# Substitutions in a minibinder against a Chloroflexota head-tail adaptor protein

The target is a head-tail adaptor protein from Chloroflexota.

Target sequence: MRINDKPINPGELRTPITLKKRTVTTDAGGFKTEVYTNVATVYARWQNAHGREVWTADMAGAIAPATVLIRYLADIDESWVVDKNGEIFEIVSIDNIMERNEYLEIKVKRLKAG

Starting binder sequence: EREVTAEELLELLEEGKFEIRKQPNGNTYLIHVKYDGKKYVLDIWINGKGELDFNVINEETKDAIEFTEEEMKELRKTLKKVLKKFLEAQ

This is the structural model for those sequences.
């Protein structure tokens, strides 16, 4: 199997990330609160956007997009977030490479600080 | 700088000198070991055919450690035993 026309080298999966579910709860006052629950720590190939891609993404809103490759996990969806070294990234897309349930290519962007 | 060898890892695994955790959403496991003051993680997953694959990473440098095919076979065999014992103890 190939990602971006290159064979996958498992040794490239070496960046630790934490996958978190985002759950909305309602407190006693009726206010909605987001809670992040750690689901798994996995090792990924983390590739920040480079060169012109980084420049374009920054112009579009100070977002640092990245492409993340991990081993297949069930039940992950775009409502989850990725924590890399304390930085939270929103999931833009998830691609099950060739529908083989072996690798997921996940595109992420930094969660905009408020 | 010198990284842990397959023989040293096998010894740690056989002596039970590790911490192991199953990840909740996948068929993946993390084994943490320490050797010569260095921390390593074995990132282990089992595919749909029941085959075990793994990567060994220096937790501080994030460097993956390469092994020969024969070393990989021995490590895989031992990791299967470790995982079996772990699952039976749950």
């Amino acid at each position: 199997m190939r990602i971006n026309d290159k064979p996958i080298n498992p040794g490239e999966l070496r960046t630790p990330i934490t996958l978190k579910k985002r759950t909305v709860t309602t407190d006693a006052g009726g206010f909605k609160t987001e809670v992040y629950t750690n689901v798994a720590t996995v090792y990924a190939r983390w590739q920040n956007a480079h060169g012109r891609e980084v420049w374009t993404a920054d112009m579009a809103g100070a977002i640092a997009p990245a492409t993340v490759l991990i081993r297949y996990l069930a039940d992950i969806d775009e409502s989850w977030v990725v924590d890399k070294n304390g930085e939270i990234f929103e999931i833009v897309s998830i691609d099950n490479i060739m529908e083989r349930n072996e690798y997921l290519e996940i595109k992420v962007k930094r969660l905009k600080a408020g | 700088e010198r990284e842990v060898t397959a023989e040293e890892l096998l010894e740690l695994l056989e002596e039970g000198k590790f911490e192991i955790r199953k990840q909740p959403n996948g068929n993946t496991y993390l084994i943490h070991v320490k050797y010569d003051g260095k921390k390593y993680v074995l990132d282990i997953w089992i595919n749909g055919k029941g085959e075990l694959d793994f990567n060994v990473i220096n937790e501080e440098t994030k460097d993956a450690i390469e092994f020969t095919e024969e070393e990989m076979k021995e490590l895989r065999k031992t990791l299967k035993k470790v995982l079996k014992k772990f699952l039976e103890a749950q």

Every structure and outcome here is a computed prediction, untested by experiment.

## Design 1: W45Y and N55E

Binder Trp45 rests against target Arg71, and binder Asn55 hydrogen-bonds to the backbone of target Pro10 and Leu13. How do W45Y and N55E affect recognition of the target?

Result: Predicted recognition suffers, and the starting binder remains the incumbent, the best design so far and the base for the next. No reliable bound structure emerges. One possible cause is that glutamate cannot donate hydrogen bonds as asparagine does.

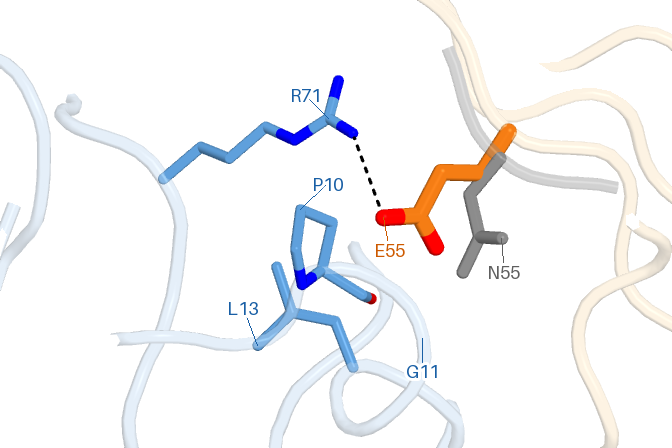
N55E near target Pro10, Gly11 and Leu13, with the old side chain gray, the new one orange and target residues blue. Here and below, any dashes link polar atoms that lie close in one sampled model; the text goes by what most predictions agree on, which may be fewer bonds.

## Design 2: Q23A, D43N, I57M and A64V

Binder Gln23 hydrogen-bonds to the backbone of target Thr41. Binder Asp43 meets target Tyr43, Ile57 meets target Arg14 and Tyr43, and Ala64 meets target Gly11. Are these substitutions likely to make the binder stickier?

Result: No, it is predicted to be less sticky, and the incumbent stays. Its placement is uncertain, though alanine at 23 necessarily gives up any side-chain hydrogen bond.

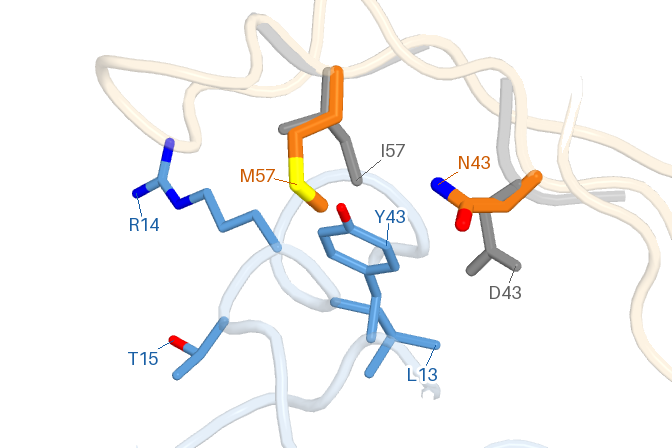
I57M and D43N overlaid on the incumbent's pose, near target Arg14 and Tyr43.

## Design 3: N25R and D43N

Binder loop residue Asn25 grazes target Leu73, Ala74 and Asp75, while Asp43, on the binder's third strand, lies against target Tyr43. Do N25R and D43N damage the interface?

Result: Yes, binding is expected to suffer, and both are dropped. The new contacts are unresolved. D43N recurs from Design 2, hinting that the charge matters without isolating it.

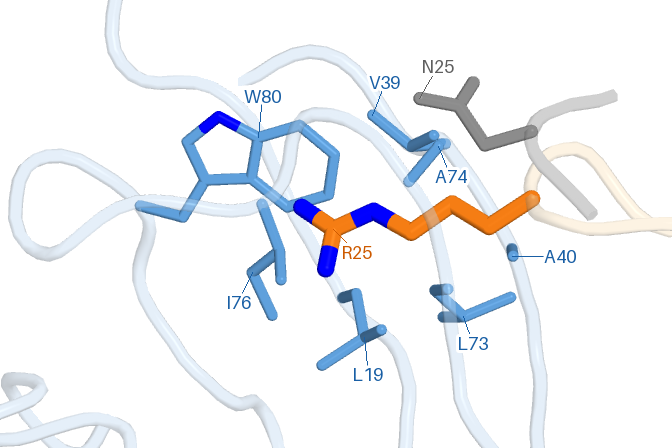
N25R overlaid on the incumbent's pose, near target Val39, Leu73 and Ala74.

## Design 4: L30Y, D43L, I57W and K62F

Binder Leu30, Asp43 and Ile57 gather around target Tyr43, with Ile57 also reaching target Arg14. Binder Lys62 touches target Pro16. Which direction does binding move with these substitutions?

Result: Downward, in the prediction, so the incumbent holds. No dependable complex emerges. The bulky new rings may crowd the space that target Tyr43 occupies.

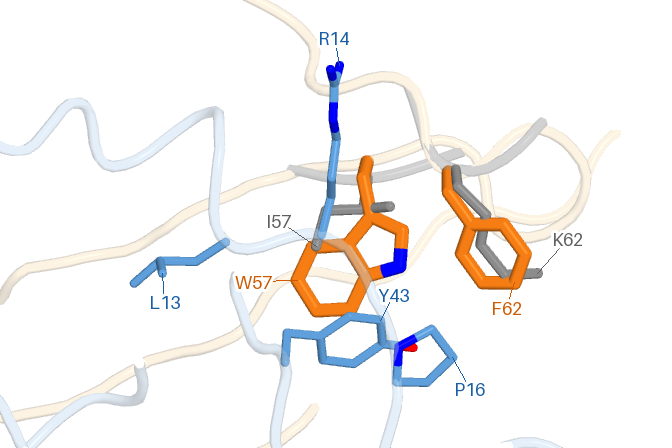
I57W and K62F overlaid on the incumbent's pose, near target Arg14, Pro16 and Tyr43.

## Design 5: P24V and N25W

Binder Pro24 sits against target Val39 and Ala40, and its loop neighbour Asn25 brushes target Leu73 to Asp75. Do P24V and N25W bring stronger binding than the incumbent's?

Result: No, modelled binding weakens, and neither is kept. The bound arrangement is unclear, but tryptophan may be too large here.

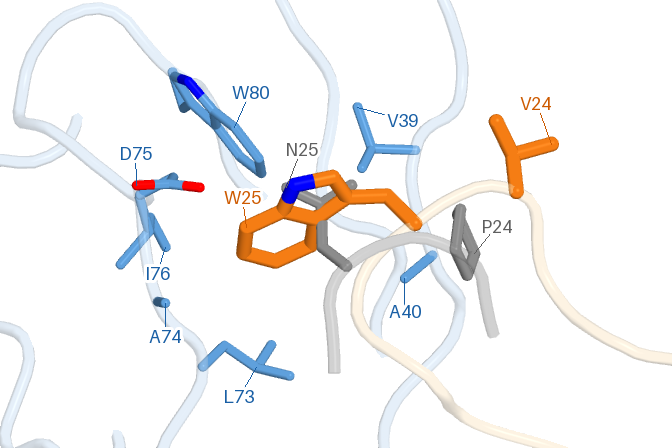
N25W and P24V near target Val39, Ala40, Leu73 and Trp80.

## Design 6: N55S and I57V

On the binder's fourth strand, Asn55 bonds to the backbone of target Pro10 and Leu13, and Ile57 contacts target Arg14 and Tyr43. What do N55S and I57V do to recognition?

Result: Computed recognition suffers, leaving the incumbent in place. The binder cannot be positioned reliably. Both side chains keep their general character but shorten, so they may fall short of their partners.

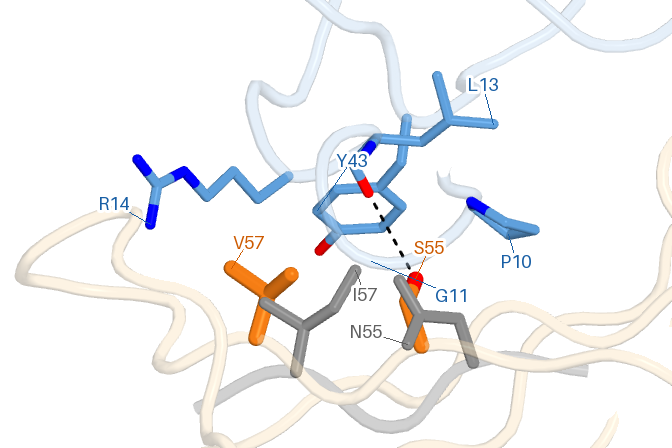
N55S and I57V near target Pro10, Leu13, Arg14 and Tyr43.

## Design 7: V41T, D43R, K62R and A64Q

Binder Val41 and Asp43 touch target Tyr43, while binder Lys62 and Ala64 touch target Pro16 and Gly11, respectively. Is this set likely to make the binder stickier?

Result: No, the model makes it less sticky, and the set is discarded. No clear binding mode appears. Replacing a short acid with a long, positive arginine could disturb the seat for target Tyr43.

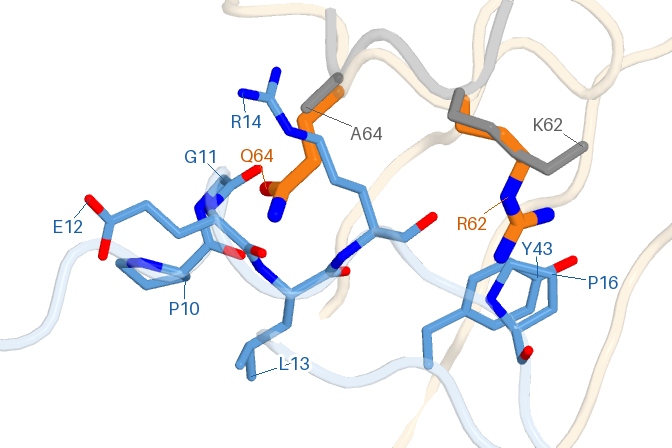
K62R and A64Q overlaid on the incumbent's pose, near target Gly11, Arg14 and Pro16.

## Design 8: V41Y, N55L, I57L and A64L

Binder Val41 and Ile57 contact target Tyr43, binder Asn55 bonds to the target backbone, and binder Ala64 lies on target Gly11. Do a tyrosine and three leucines here damage the interface?

Result: Yes, predicted binding suffers, and the incumbent stands. The geometry is uncertain, but leucine cannot reproduce the hydrogen bonds of an amide side chain, a plausible cost at 55.

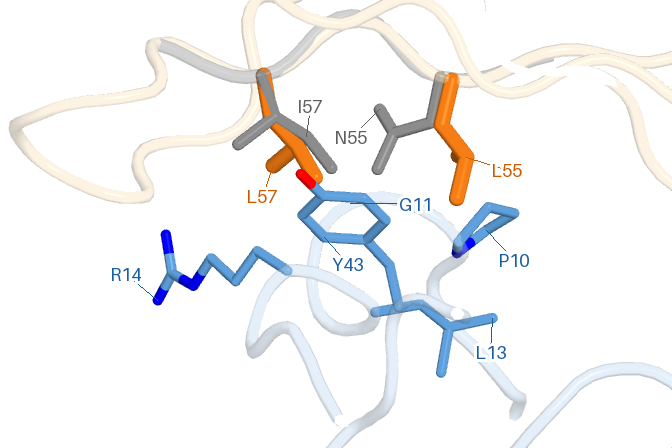
I57L and N55L overlaid on the incumbent's pose, near target Pro10, Leu13 and Tyr43.

## Design 9: D63L and A64L

In a binder loop, Asp63 only just reaches target Arg14, and Ala64 rests on target Gly11. Which way does binding move when both become leucine?

Result: Downward, as computed, so neither carries forward. There is no trustworthy structure to inspect. Losing an acid near arginine could hurt, as could added bulk against glycine.

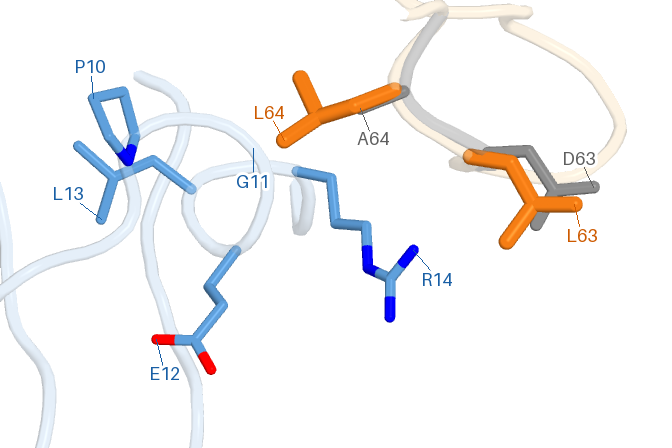
A64L and D63L overlaid on the incumbent's pose, near target Gly11, Glu12 and Arg14.

## Design 10: Q23L, G26Q, D43E and D53Q

Binder Gln23 bonds to the backbone of target Thr41, and binder Asp43 touches target Tyr43. Binder Gly26 and Asp53 make no consistent contact. Does this set give stronger binding than the incumbent's?

Result: No, binding is predicted to weaken, and the set is dropped. With the contacts unresolved, loss of the Gln23 amide is only one candidate cause.

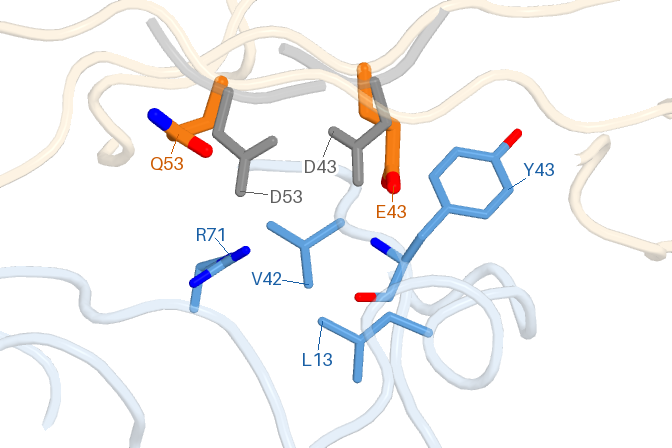
D43E and D53Q overlaid on the incumbent's pose, near target Tyr43 and Arg71.

## Design 11: N25Y and I46V

Binder Asn25 skims target Leu73 to Asp75, and binder Ile46 has no lasting target contact. What is the effect of N25Y and I46V on recognition?

Result: Recognition suffers in the model, and the incumbent stays. No convincing complex forms. Tyrosine may be too bulky for the loop, or valine may support the binder's third strand less well.

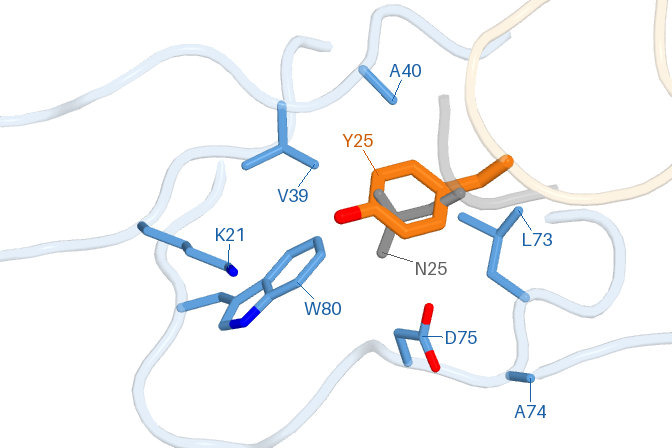
N25Y near target Val39, Leu73, Asp75 and Trp80.

## Design 12: P24S and A64S

Binder Pro24 leans on target Val39 and Ala40, and binder Ala64 on target Gly11. Is serine at both loop positions likely to make the binder stickier?

Result: Yes, it is predicted to be far stickier and becomes the incumbent. Ser24 lies against target Val39, and their backbones hydrogen-bond. Ser64 keeps the contact with target Gly11 and bonds to its backbone. Binder Trp45 also gains a bond to the backbone of target Tyr72.

Replacing proline frees a backbone NH, while serine at 64 adds a hydroxyl with little bulk. Both plausibly suit exposed target backbone, though their contributions cannot be separated.

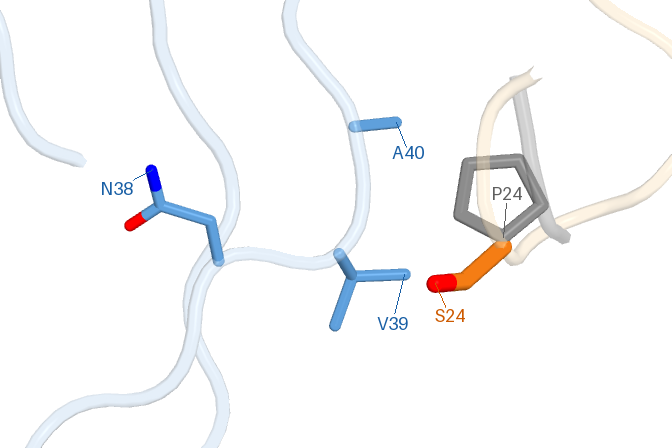
P24S near target Asn38, Val39 and Ala40.

## Design 13: Q23N, S24P, T28E and W45Y

Binder Gln23, Ser24 and Trp45 bond to the target backbone at Thr41, Val39 and Tyr72, respectively. Binder Thr28 grazes target Ala40, Val42 and Leu73. Do these substitutions damage the interface?

Result: Yes, binding is expected to suffer, so Design 12 remains the incumbent. Asn23 keeps its bond and Glu28 brushes target Val42 and Tyr43, but Pro24 and Tyr45 retain only packing contacts. Their lost hydrogen bonds may outweigh new bonding between binder Asn25 and target Ala74.

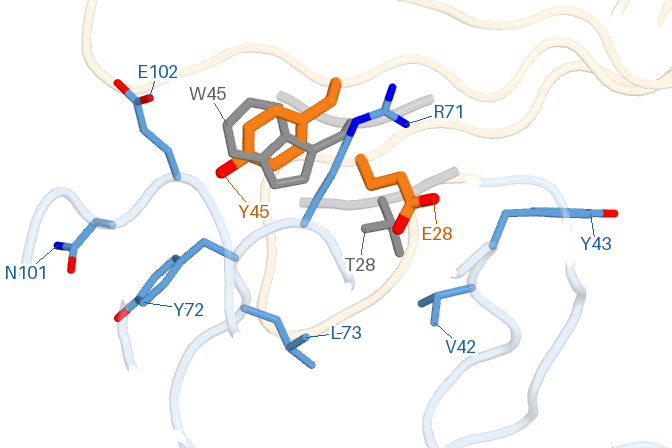
W45Y and T28E near target Val42, Tyr43, Arg71 and Tyr72.

## Design 14: R21Q and F54Y

Arg21, on the binder's first strand, lightly touches target Thr41. Phe54, on the fourth, has no regular target contact. Which direction does binding move with R21Q and F54Y?

Result: Upward, by prediction, and this becomes the incumbent, with both serines retained. Gln21 still only grazes target Thr41 and Tyr54 gains no steady partner, so the contacts do not explain the gain.

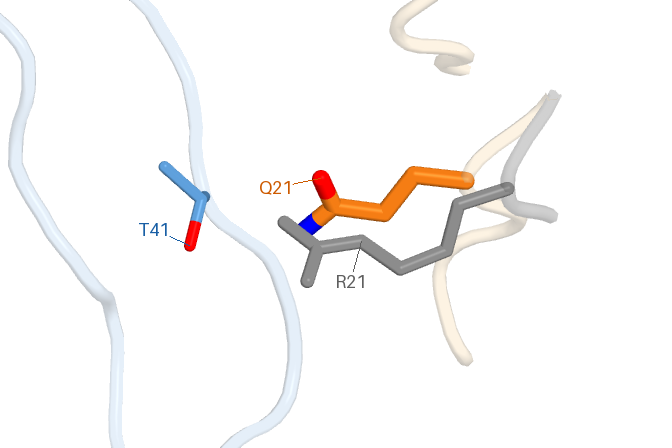
R21Q near target Thr41.

## Design 15: D43T and E59Q

Binder Asp43 presses against target Tyr43, which binder loop residue Glu59 just reaches. Do D43T and E59Q bring stronger binding than the incumbent's?

Result: No, computed binding weakens greatly, and Design 14 stays. The binder finds no reliable position. Both substitutions remove negative charge, and threonine's branched shape may also fit poorly beside the target ring.

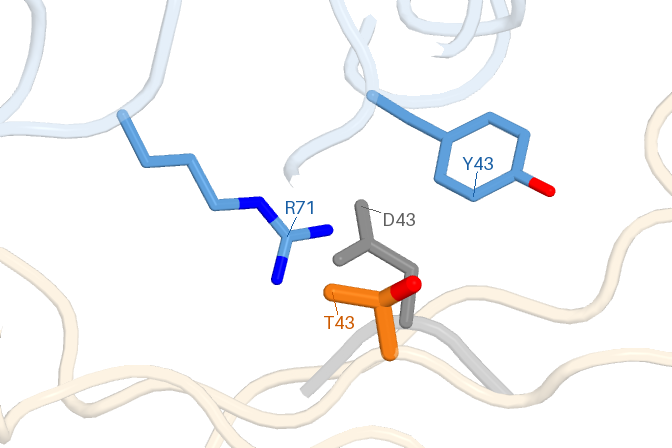
D43T overlaid on the incumbent's pose, near target Tyr43 and Arg71.

## Design 16: S24P, T28A, W45Y and K62E

Binder Ser24 bonds to target Val39, while binder Thr28 and Lys62 touch target Val42 and Pro16, respectively. Binder Trp45 contacts target Arg71 and Glu102 and bonds to target Tyr72. How do these substitutions affect recognition?

Result: Predicted recognition suffers, and Design 14 holds. The backbone of Glu62 bonds to target Arg14, but Pro24 and Tyr45 lose the hydrogen bonds at their positions, and Ala28 loses contact. A salt bridge from binder Asp63 to target Arg14 also disappears. Together, these losses probably outweigh the gains.

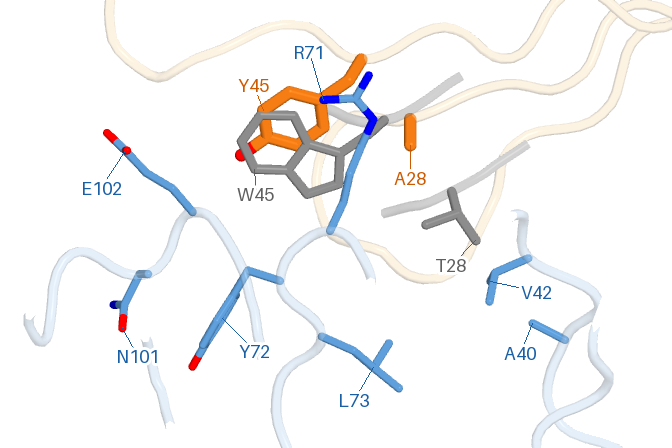
W45Y and T28A near target Val42, Arg71, Tyr72 and Glu102.

## Design 17: N25V, L30H, W45Y and K62E

Binder Asn25 skims target Val39, Ala40 and Leu73, and binder Leu30 lies against target Thr41 and Tyr43. Binder Trp45 again meets target Arg71, Tyr72 and Glu102, and binder Lys62 meets target Pro16. Is this set likely to make the binder stickier?

Result: Yes, it is modelled as stickier and becomes the incumbent. Val25 settles against target Val39, His30 keeps leucine's partners, and Tyr45 retains only target Arg71. The backbone of Glu62 bonds to target Arg14, while binder Ser24 now uses its side chain to bond to the backbone of target Val39.

Design 16 shares W45Y and K62E, so the difference lies among positions 24, 25, 28 and 30. Keeping serine while adding a compact hydrophobic neighbour is a plausible explanation.

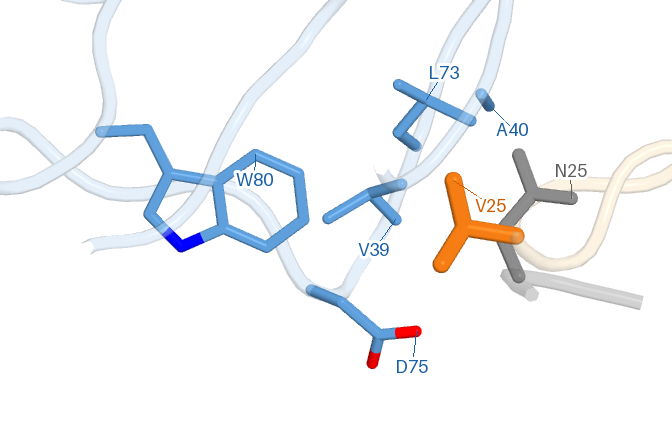
N25V near target Val39, Ala40 and Leu73.

## Design 18: V25A, Y45F, D53A and D63F

Binder Val25 touches target Val39, and binder Tyr45 touches target Arg71. Binder Asp53 now contacts target Pro10 and forms a salt bridge with target Arg71, while binder Asp63 grazes target Arg14. Do these substitutions damage the interface?

Result: Yes, predicted binding suffers severely, and the incumbent stays. No credible complex emerges. Alanine cannot form the salt bridge at 53 and offers less surface at 25, and either could contribute.

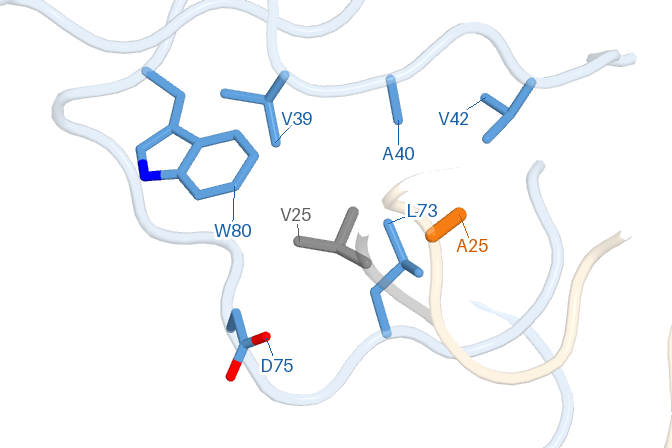
V25A overlaid on the incumbent's pose, near target Val39, Ala40 and Leu73.

## Design 19: V25Y, D43P, Y45M and D53L

Binder Val25 and Asp43 meet target Val39 and Tyr43, respectively, while binder Tyr45 and Asp53 engage target Arg71. Which way does binding move with these substitutions?

Result: Sharply downward in the model, so none is kept. The new contacts cannot be established. Proline may disrupt the third strand, and leucine removes the charge paired with target Arg71.

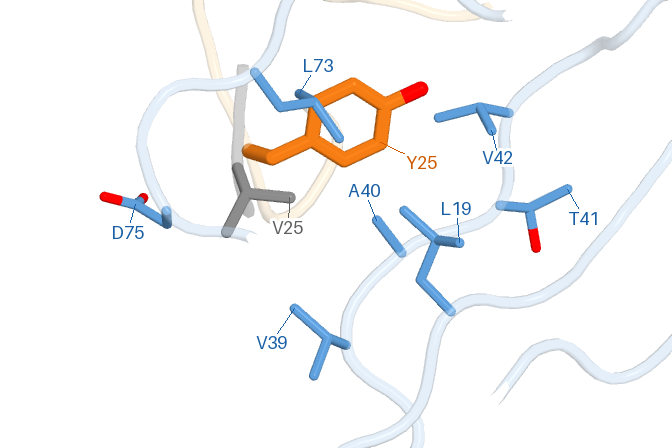
V25Y overlaid on the incumbent's pose, near target Val39, Ala40 and Leu73.

## What this target wants from a binder

Design 17 is the best overall and is predicted to bind far better than the start. It carries R21Q, P24S, N25V, L30H, W45Y, F54Y, K62E and A64S.

Final binder sequence: EREVTAEELLELLEEGKFEIQKQSVGNTYHIHVKYDGKKYVLDIYINGKGELDYNVINEETEDSIEFTEEEMKELRKTLKKVLKKFLEAQ

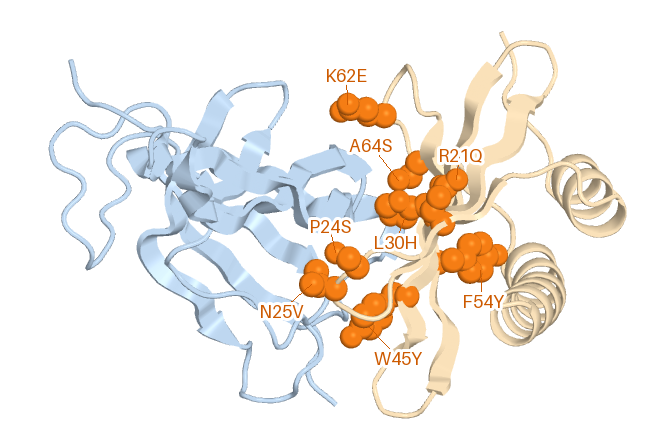
The whole final complex, with the target pale blue, the binder pale orange and side chains that differ from the start as orange spheres.

The predictions favor polar side chains that reach the target's backbone: binder Gln23 to target Thr41, Ser24 to target Val39, Asn55 to target Pro10 and Leu13, and Ser64 to target Gly11. The largest gain comes with the two serines together.

They also favor a close fit around target Tyr43, supplied by binder His30, Val41, Asp43 and Ile57, and a compact hydrophobic residue at binder position 25 against target Val39. Target Arg71 takes an aromatic ring at binder position 45 and an acid at 53. Binder Glu62 rests on target Pro16 and bonds to target Arg14 through its own backbone, so its charge may not be the point.

The predictions argue against replacing binder Asp43, Asp53, Asn55 or Ile57, restoring proline at 24, or placing large side chains at 25 or 64. Each of these changes appears only alongside others, so the cautions reflect recurring patterns rather than isolated effects.